# Side-chain preferences of a minibinder against a winged helix-turn-helix transcriptional regulator

The starting design was an 80-residue minibinder, modelled with its first two helices against a largely helical surface of a winged helix-turn-helix transcriptional regulator. Every structure and effect described here came from computational prediction, and none was confirmed by experiment.

Target sequence: MTHSLDGIDFYQMGQTCLGHTVRRTANLLTRHFNRYLAPYGLEITQAQLLAVIASGDSLSSSDIARYIGIDRSTLARNLKPLEAAGLIARRKSGGRKVVPVLTEKGEQLTAELHATWEKAQQDLANELGEETAEAIRGHLSALRRTVKHLEQTDPDKNAPPKNTAHRSTSS

Starting binder sequence: GVDEFQAELEALDPEVAEDGNFDDIFLFLSARRYIKRNRGKTARQIAQEFLAKVEAAGIDKENTPVRKKIIAVLTKFANQ

On the binder's first helix, D13 and A17 met target R66 and Y67, while E18 and D19 lay against a basic patch formed by target R144, R145 and K148. The second helix presented a hydrophobic face of F22, I25, F26 and L29 to target Q48, V52, S55, L59 and Y67. Further along, binder R33 hydrogen bonded to the backbone of target A54, and binder K36 and R37 formed salt bridges with target D57. Binder N63, in a loop, added a hydrogen bond to target E134. Each round mutated the current lead, the best-ranked design up to that point, and was judged against it.

## Round 1: R33Y

Binder R33, the hydrogen bond partner of the target A54 backbone, was replaced with tyrosine. Predicted binding was weaker, and the starting design remained the current lead. The variant could not be placed reliably on the target, so its contacts were unknown. A rigid, neutral ring may have been a poor substitute for a flexible cation near target D57.

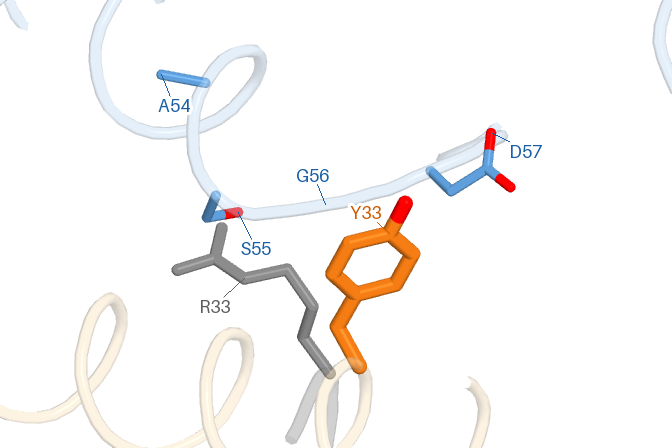
R33Y is shown beside target A54, S55, G56 and D57, with the old side chain in gray, the new one in orange and target residues in blue. Here and below, any dashes link polar atoms that lie close in one sampled model; a bond that most other predictions lack is treated as absent in the text.

## Round 2: I25V+F28K

Two mutations were made on the second helix, where I25 rested against target Y67 and F28 grazed the same residue. The pair was strongly disfavored by the calculation and was dropped. No dependable pose emerged. Shortening one side chain and charging the other plausibly stripped nonpolar cover from Y67, although their effects could not be separated.

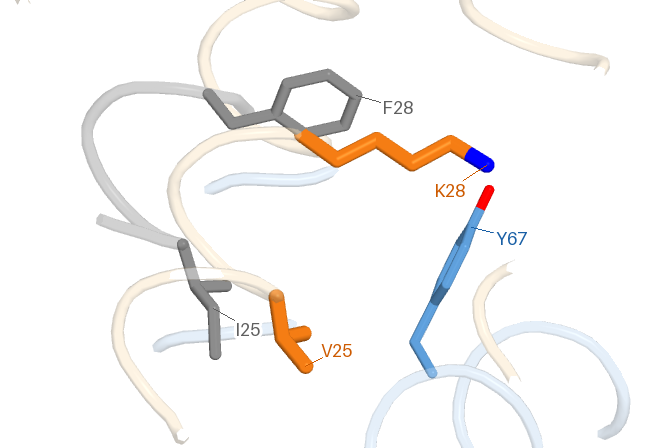
Binder mutations I25V+F28K are shown with target Y67.

## Round 3: F26L

Leucine replaced binder F26, which lay against target S55. The variant ranked better and became the current lead. L26 packed against target A51 and V52 instead, suggesting that a smaller, branched side chain could settle onto a nonpolar patch that the ring had missed.

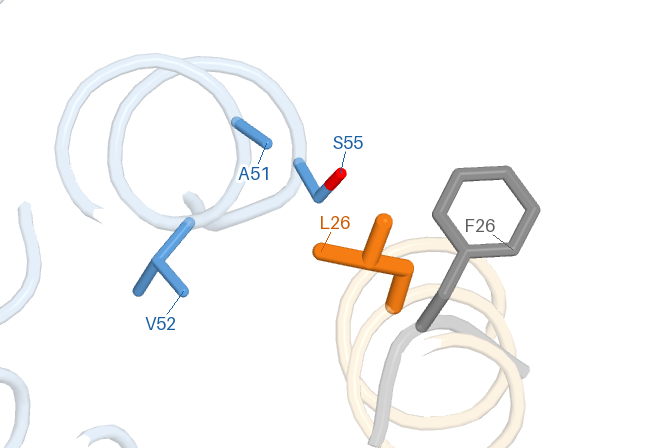
F26L is shown with target A51, V52 and S55.

## Round 4: F28Y

Binder F28, in marginal contact with target Y67, was given a hydroxyl group by mutation to tyrosine. Predicted affinity was essentially unchanged, and phenylalanine stayed. Y28 made fuller contact with Y67, and binder R32 gained a hydrogen bond to that residue. These added contacts did not translate into a better ranking.

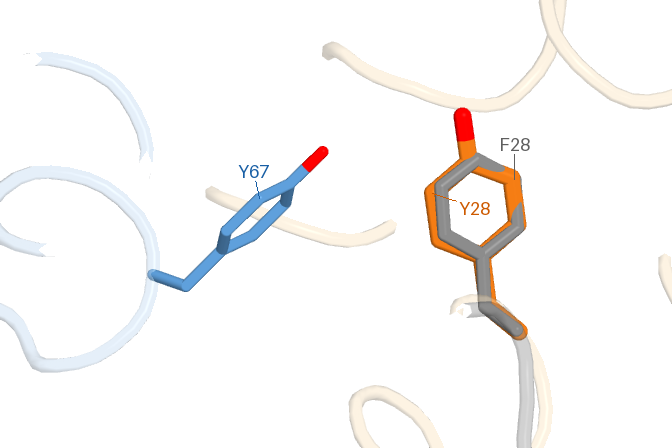
F28Y is shown next to target Y67.

## Round 5: D19N

In the current lead, D19 on the first helix only brushed target R144. Its mutation to the neutral asparagine was predicted to be tolerated, without any gain, and was not kept. N19 lightly touched target K148. Elsewhere, binder R33 gained contact with target S55, and the salt bridge to target D57 passed from binder R37 to K36. The charge at position 19 appeared dispensable.

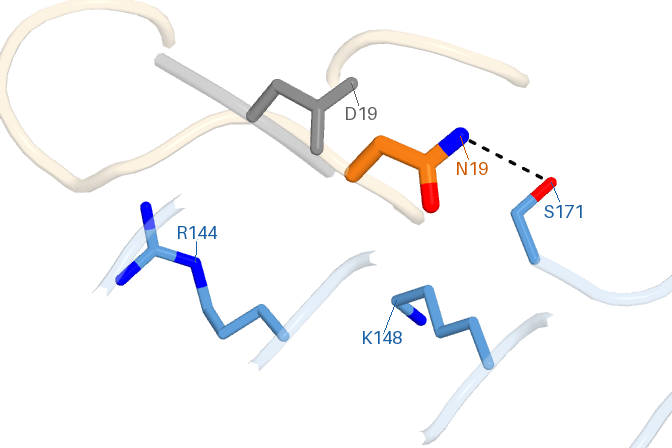
D19N is shown with target R144, K148 and S171.

## Round 6: D23Q+R33K

This round altered two residues of the second helix: D23, which had no consistent target partner, and R33, which hydrogen bonded to the backbone of target A54 and leaned on D57. Predicted binding was stronger, and both mutations entered the current lead.

Q23 likewise found no lasting partner, and K33 reproduced the interactions of arginine, so the contacts did not explain the gain. Lysine can supply the same positive charge and donate the same hydrogen bond, but neither mutation was tested alone, and neither could be given the credit.

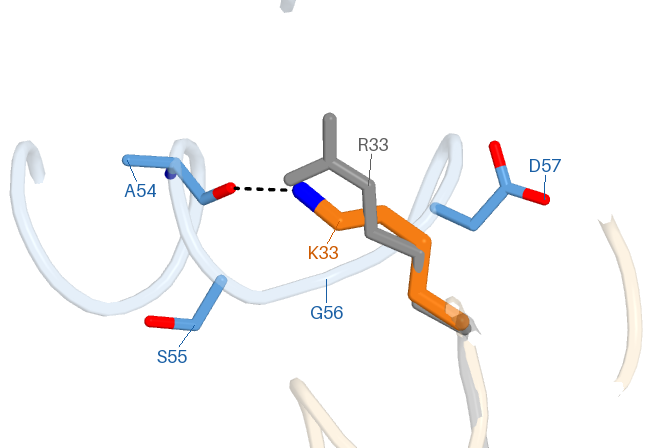
R33K is shown with target A54, S55, G56 and D57.

## Round 7: L26K

Binder L26, seated on target A51 and V52, was changed to lysine. The calculation disfavored the mutation, and leucine was retained. K26 lay against target S55 and no longer engaged the two nonpolar residues, probably because they offered nothing to compensate for burying a charge.

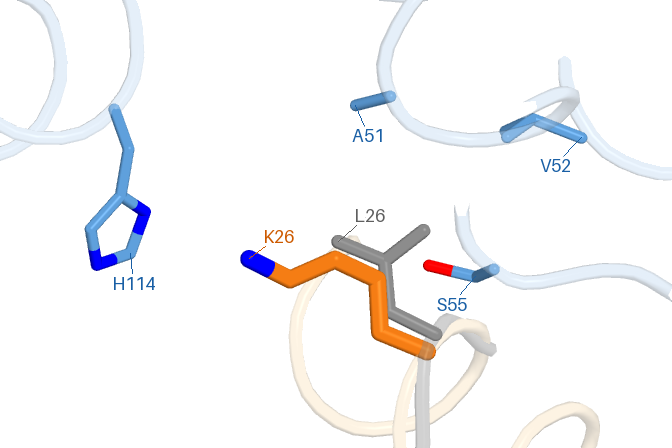
L26K is shown among target A51, V52, S55 and H114.

## Round 8: L29G

Mutation to glycine removed the side chain of binder L29, which spanned target S55, L59 and Y67 from the middle of the second helix. Predicted affinity was far lower, and the current lead stood. G29 kept only a faint contact with S55, and a new salt bridge between binder D19 and target K148 did not make up the loss. The likely cause was a gap in the hydrophobic center of the interface, perhaps compounded by the low helix propensity of glycine.

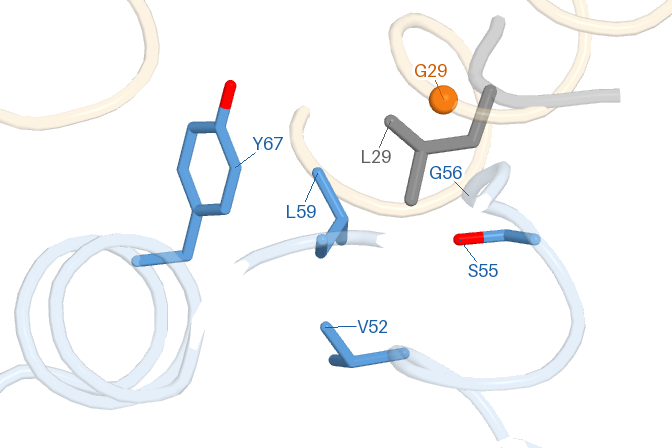
L29G is shown with target V52, S55, G56, L59 and Y67.

## Round 9: D19N+L29R

Binder D19, which formed a salt bridge with target R145 in this lead, was mutated together with L29, the partner of target S55, L59 and Y67. The combination ranked far worse and was discarded. Its position on the target could not be modelled with confidence. Because D19N alone had been neutral in an earlier lead, L29R was the likelier cause, presumably through placing a charge where leucine had provided nonpolar packing.

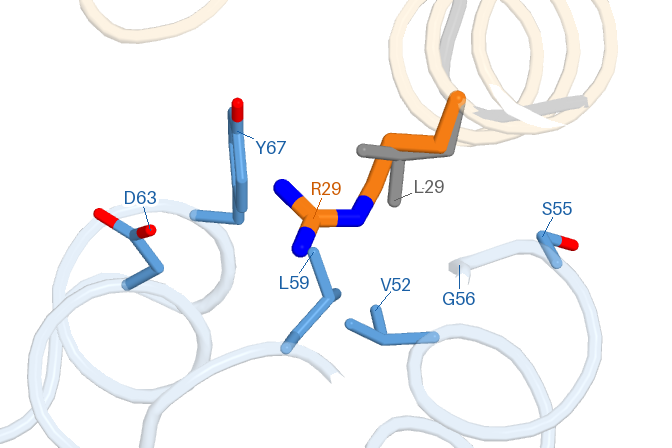
L29R is shown with the variant superimposed on the earlier design's pose, alongside target V52, S55, G56, L59, D63 and Y67.

## Round 10: D19S

A small, uncharged serine took the place of binder D19, which was paired with target R145. The ranking hardly moved, and aspartate was kept. S19 held no steady contact with the target, and binder F22 lost its contact with target W117. The salt bridge seemed to contribute little, as is common for ion pairs exposed to water.

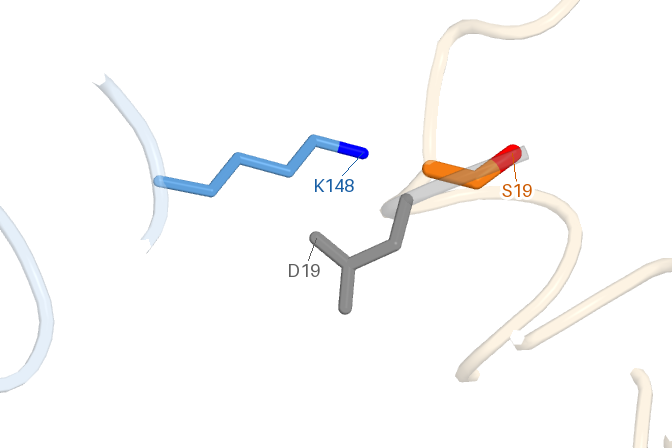
D19S is shown near target K148, with the old binder superimposed on the new pose.

## Round 11: S30T

On the second helix, S30 skimmed target S55 and was mutated to threonine. Predicted binding was about as strong as before, so the current lead did not change. T30 made the same glancing contact, which suggested that the added methyl group found neither a pocket nor an obstacle.

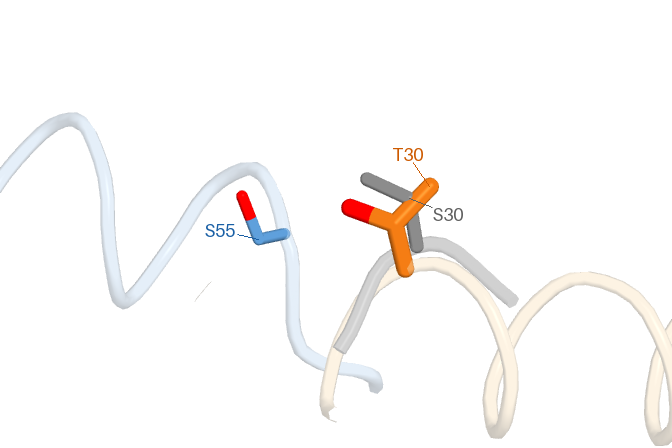
S30T is shown beside target S55.

## Round 12: D19E

Glutamate preserved the charge of binder D19, the salt bridge partner of target R145, while extending its reach. The calculation neither favored nor disfavored the mutation, and it was not carried forward. E19 lay against R145, made a backbone hydrogen bond with target R144 and formed a salt bridge with target K148. Since aspartate, asparagine, serine and glutamate all fared alike, these polar contacts probably had little net value.

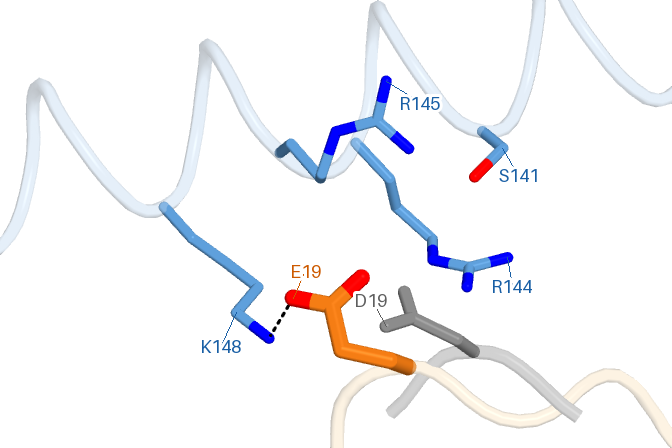
D19E is shown with target S141, R144, R145 and K148.

## Round 13: L26Y

Tyrosine was substituted for binder L26, which covered target A51 and V52. The mutation was predicted to be damaging and was set aside. Y26 made only slight contact with target S55. Binder F22 lost its packing against target V52, as did binder K33 against target D57, and binder D60 came close to the like charge of target E134. As with the original phenylalanine, an aromatic ring seemed to fit the patch poorly, and here it may also have displaced neighboring contacts.

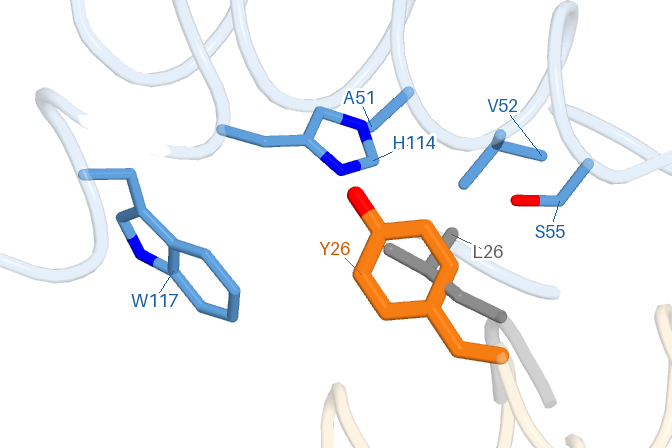
L26Y is shown with target A51, V52, S55, H114 and W117.

## Round 14: F28L

Binder F28, still at the fringe of target Y67, was changed to leucine. Predicted affinity was lower, and phenylalanine remained. L28 had no persistent target contact. Losing so light a touch explained the result only in part, but the tolerance of tyrosine in round 4 pointed to a preference for an aromatic ring long enough to reach Y67.

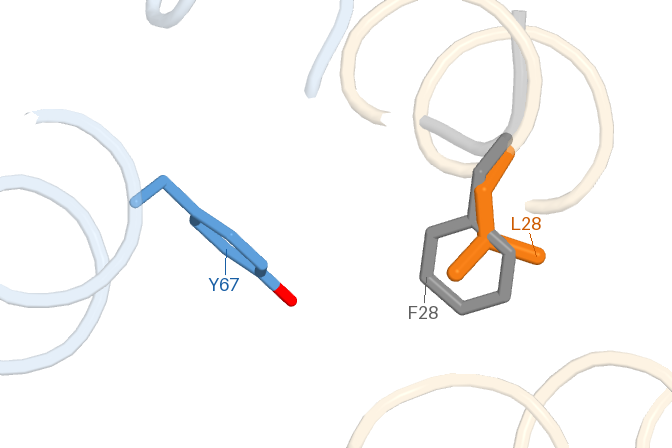
F28L is shown beside target Y67.

## Round 15: A17V

On the first helix, A17 rested on target Y67 and was enlarged to valine. This was predicted to be advantageous, and the variant became the current lead. V17 packed against both R66 and Y67 of the target, while binder F28 closed onto Y67 and binder R32 hydrogen bonded to it. The extra methyl groups probably filled spare room and helped the two helices enclose the tyrosine.

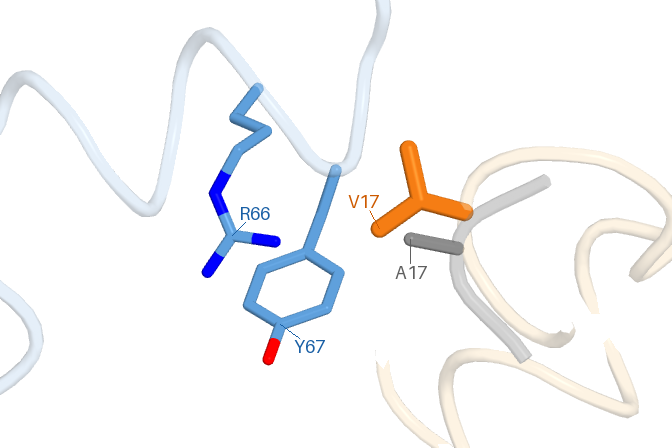
A17V is shown with target R66 and Y67.

## Round 16: L26D

Aspartate replaced binder L26 at its site on target A51 and V52. Predicted binding was much weaker, and the mutation was rejected. D26 hydrogen bonded to target S55, but the packing of leucine was gone and binder F22 also lost contact with V52. A short carboxylate is costly to remove from water, and the hydrogen bond presumably fell well short of repaying these losses.

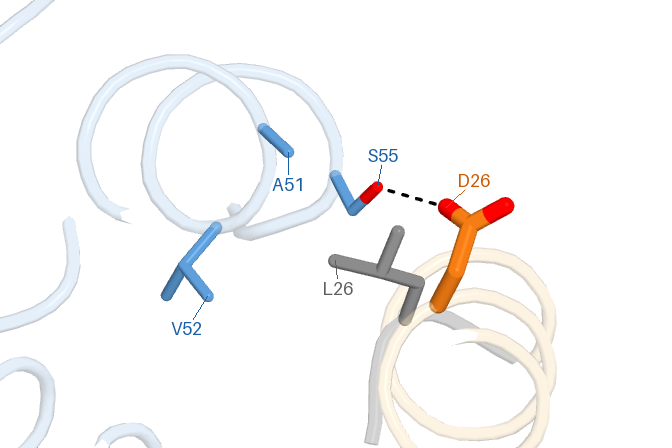
L26D is shown with target A51, V52 and S55.

## The final design: A17V+D23Q+F26L+R33K

The best design of the series was the lead from round 15, which ranked far better than the start and had a confidently predicted interface.

Final binder sequence: GVDEFQAELEALDPEVVEDGNFQDILLFLSARKYIKRNRGKTARQIAQEFLAKVEAAGIDKENTPVRKKIIAVLTKFANQ

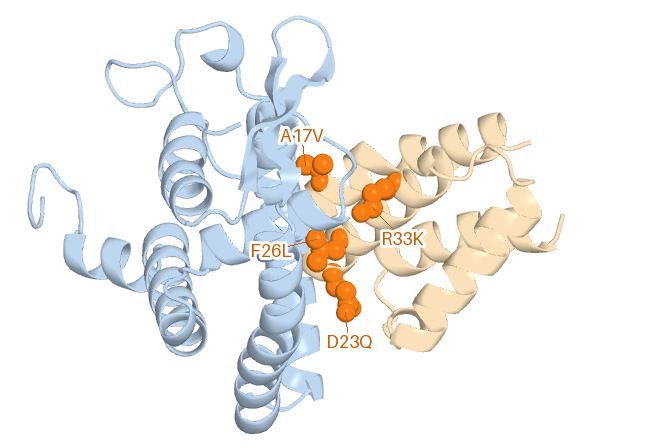
The whole final complex is shown with the target in pale blue, the binder in pale orange and the side chains that differ from the start as orange spheres.

The predictions favored a binder built around well-fitted nonpolar side chains. At position 26, leucine on target A51 and V52 outranked both aromatic and charged alternatives. At position 29, leucine bridged target S55, L59 and Y67, and variants carrying glycine or arginine fared far worse. Binder F22 extended this surface across target Q48, A51, V52 and W117, although it was never varied. Around target Y67, the calculation preferred valine to alanine at binder position 17 and an aromatic ring to leucine at position 28. Binder I25 also packed there but was not tested alone.

Polar residues bordered this core. Binder D13 paired with target R66 and binder R37 with target D57, though neither was mutated. Position 33 appeared to suit a flexible cation able to hydrogen bond to the backbone of target A54, with lysine favored in combination with Q23. Positions 19 and 30 were indifferent to the single polar substitutions tried. For this target, the predictions argued for preserving the hydrophobic center and enclosing Y67, while avoiding charge or rings at binder position 26, loss of the leucine at 29 and tyrosine at 33.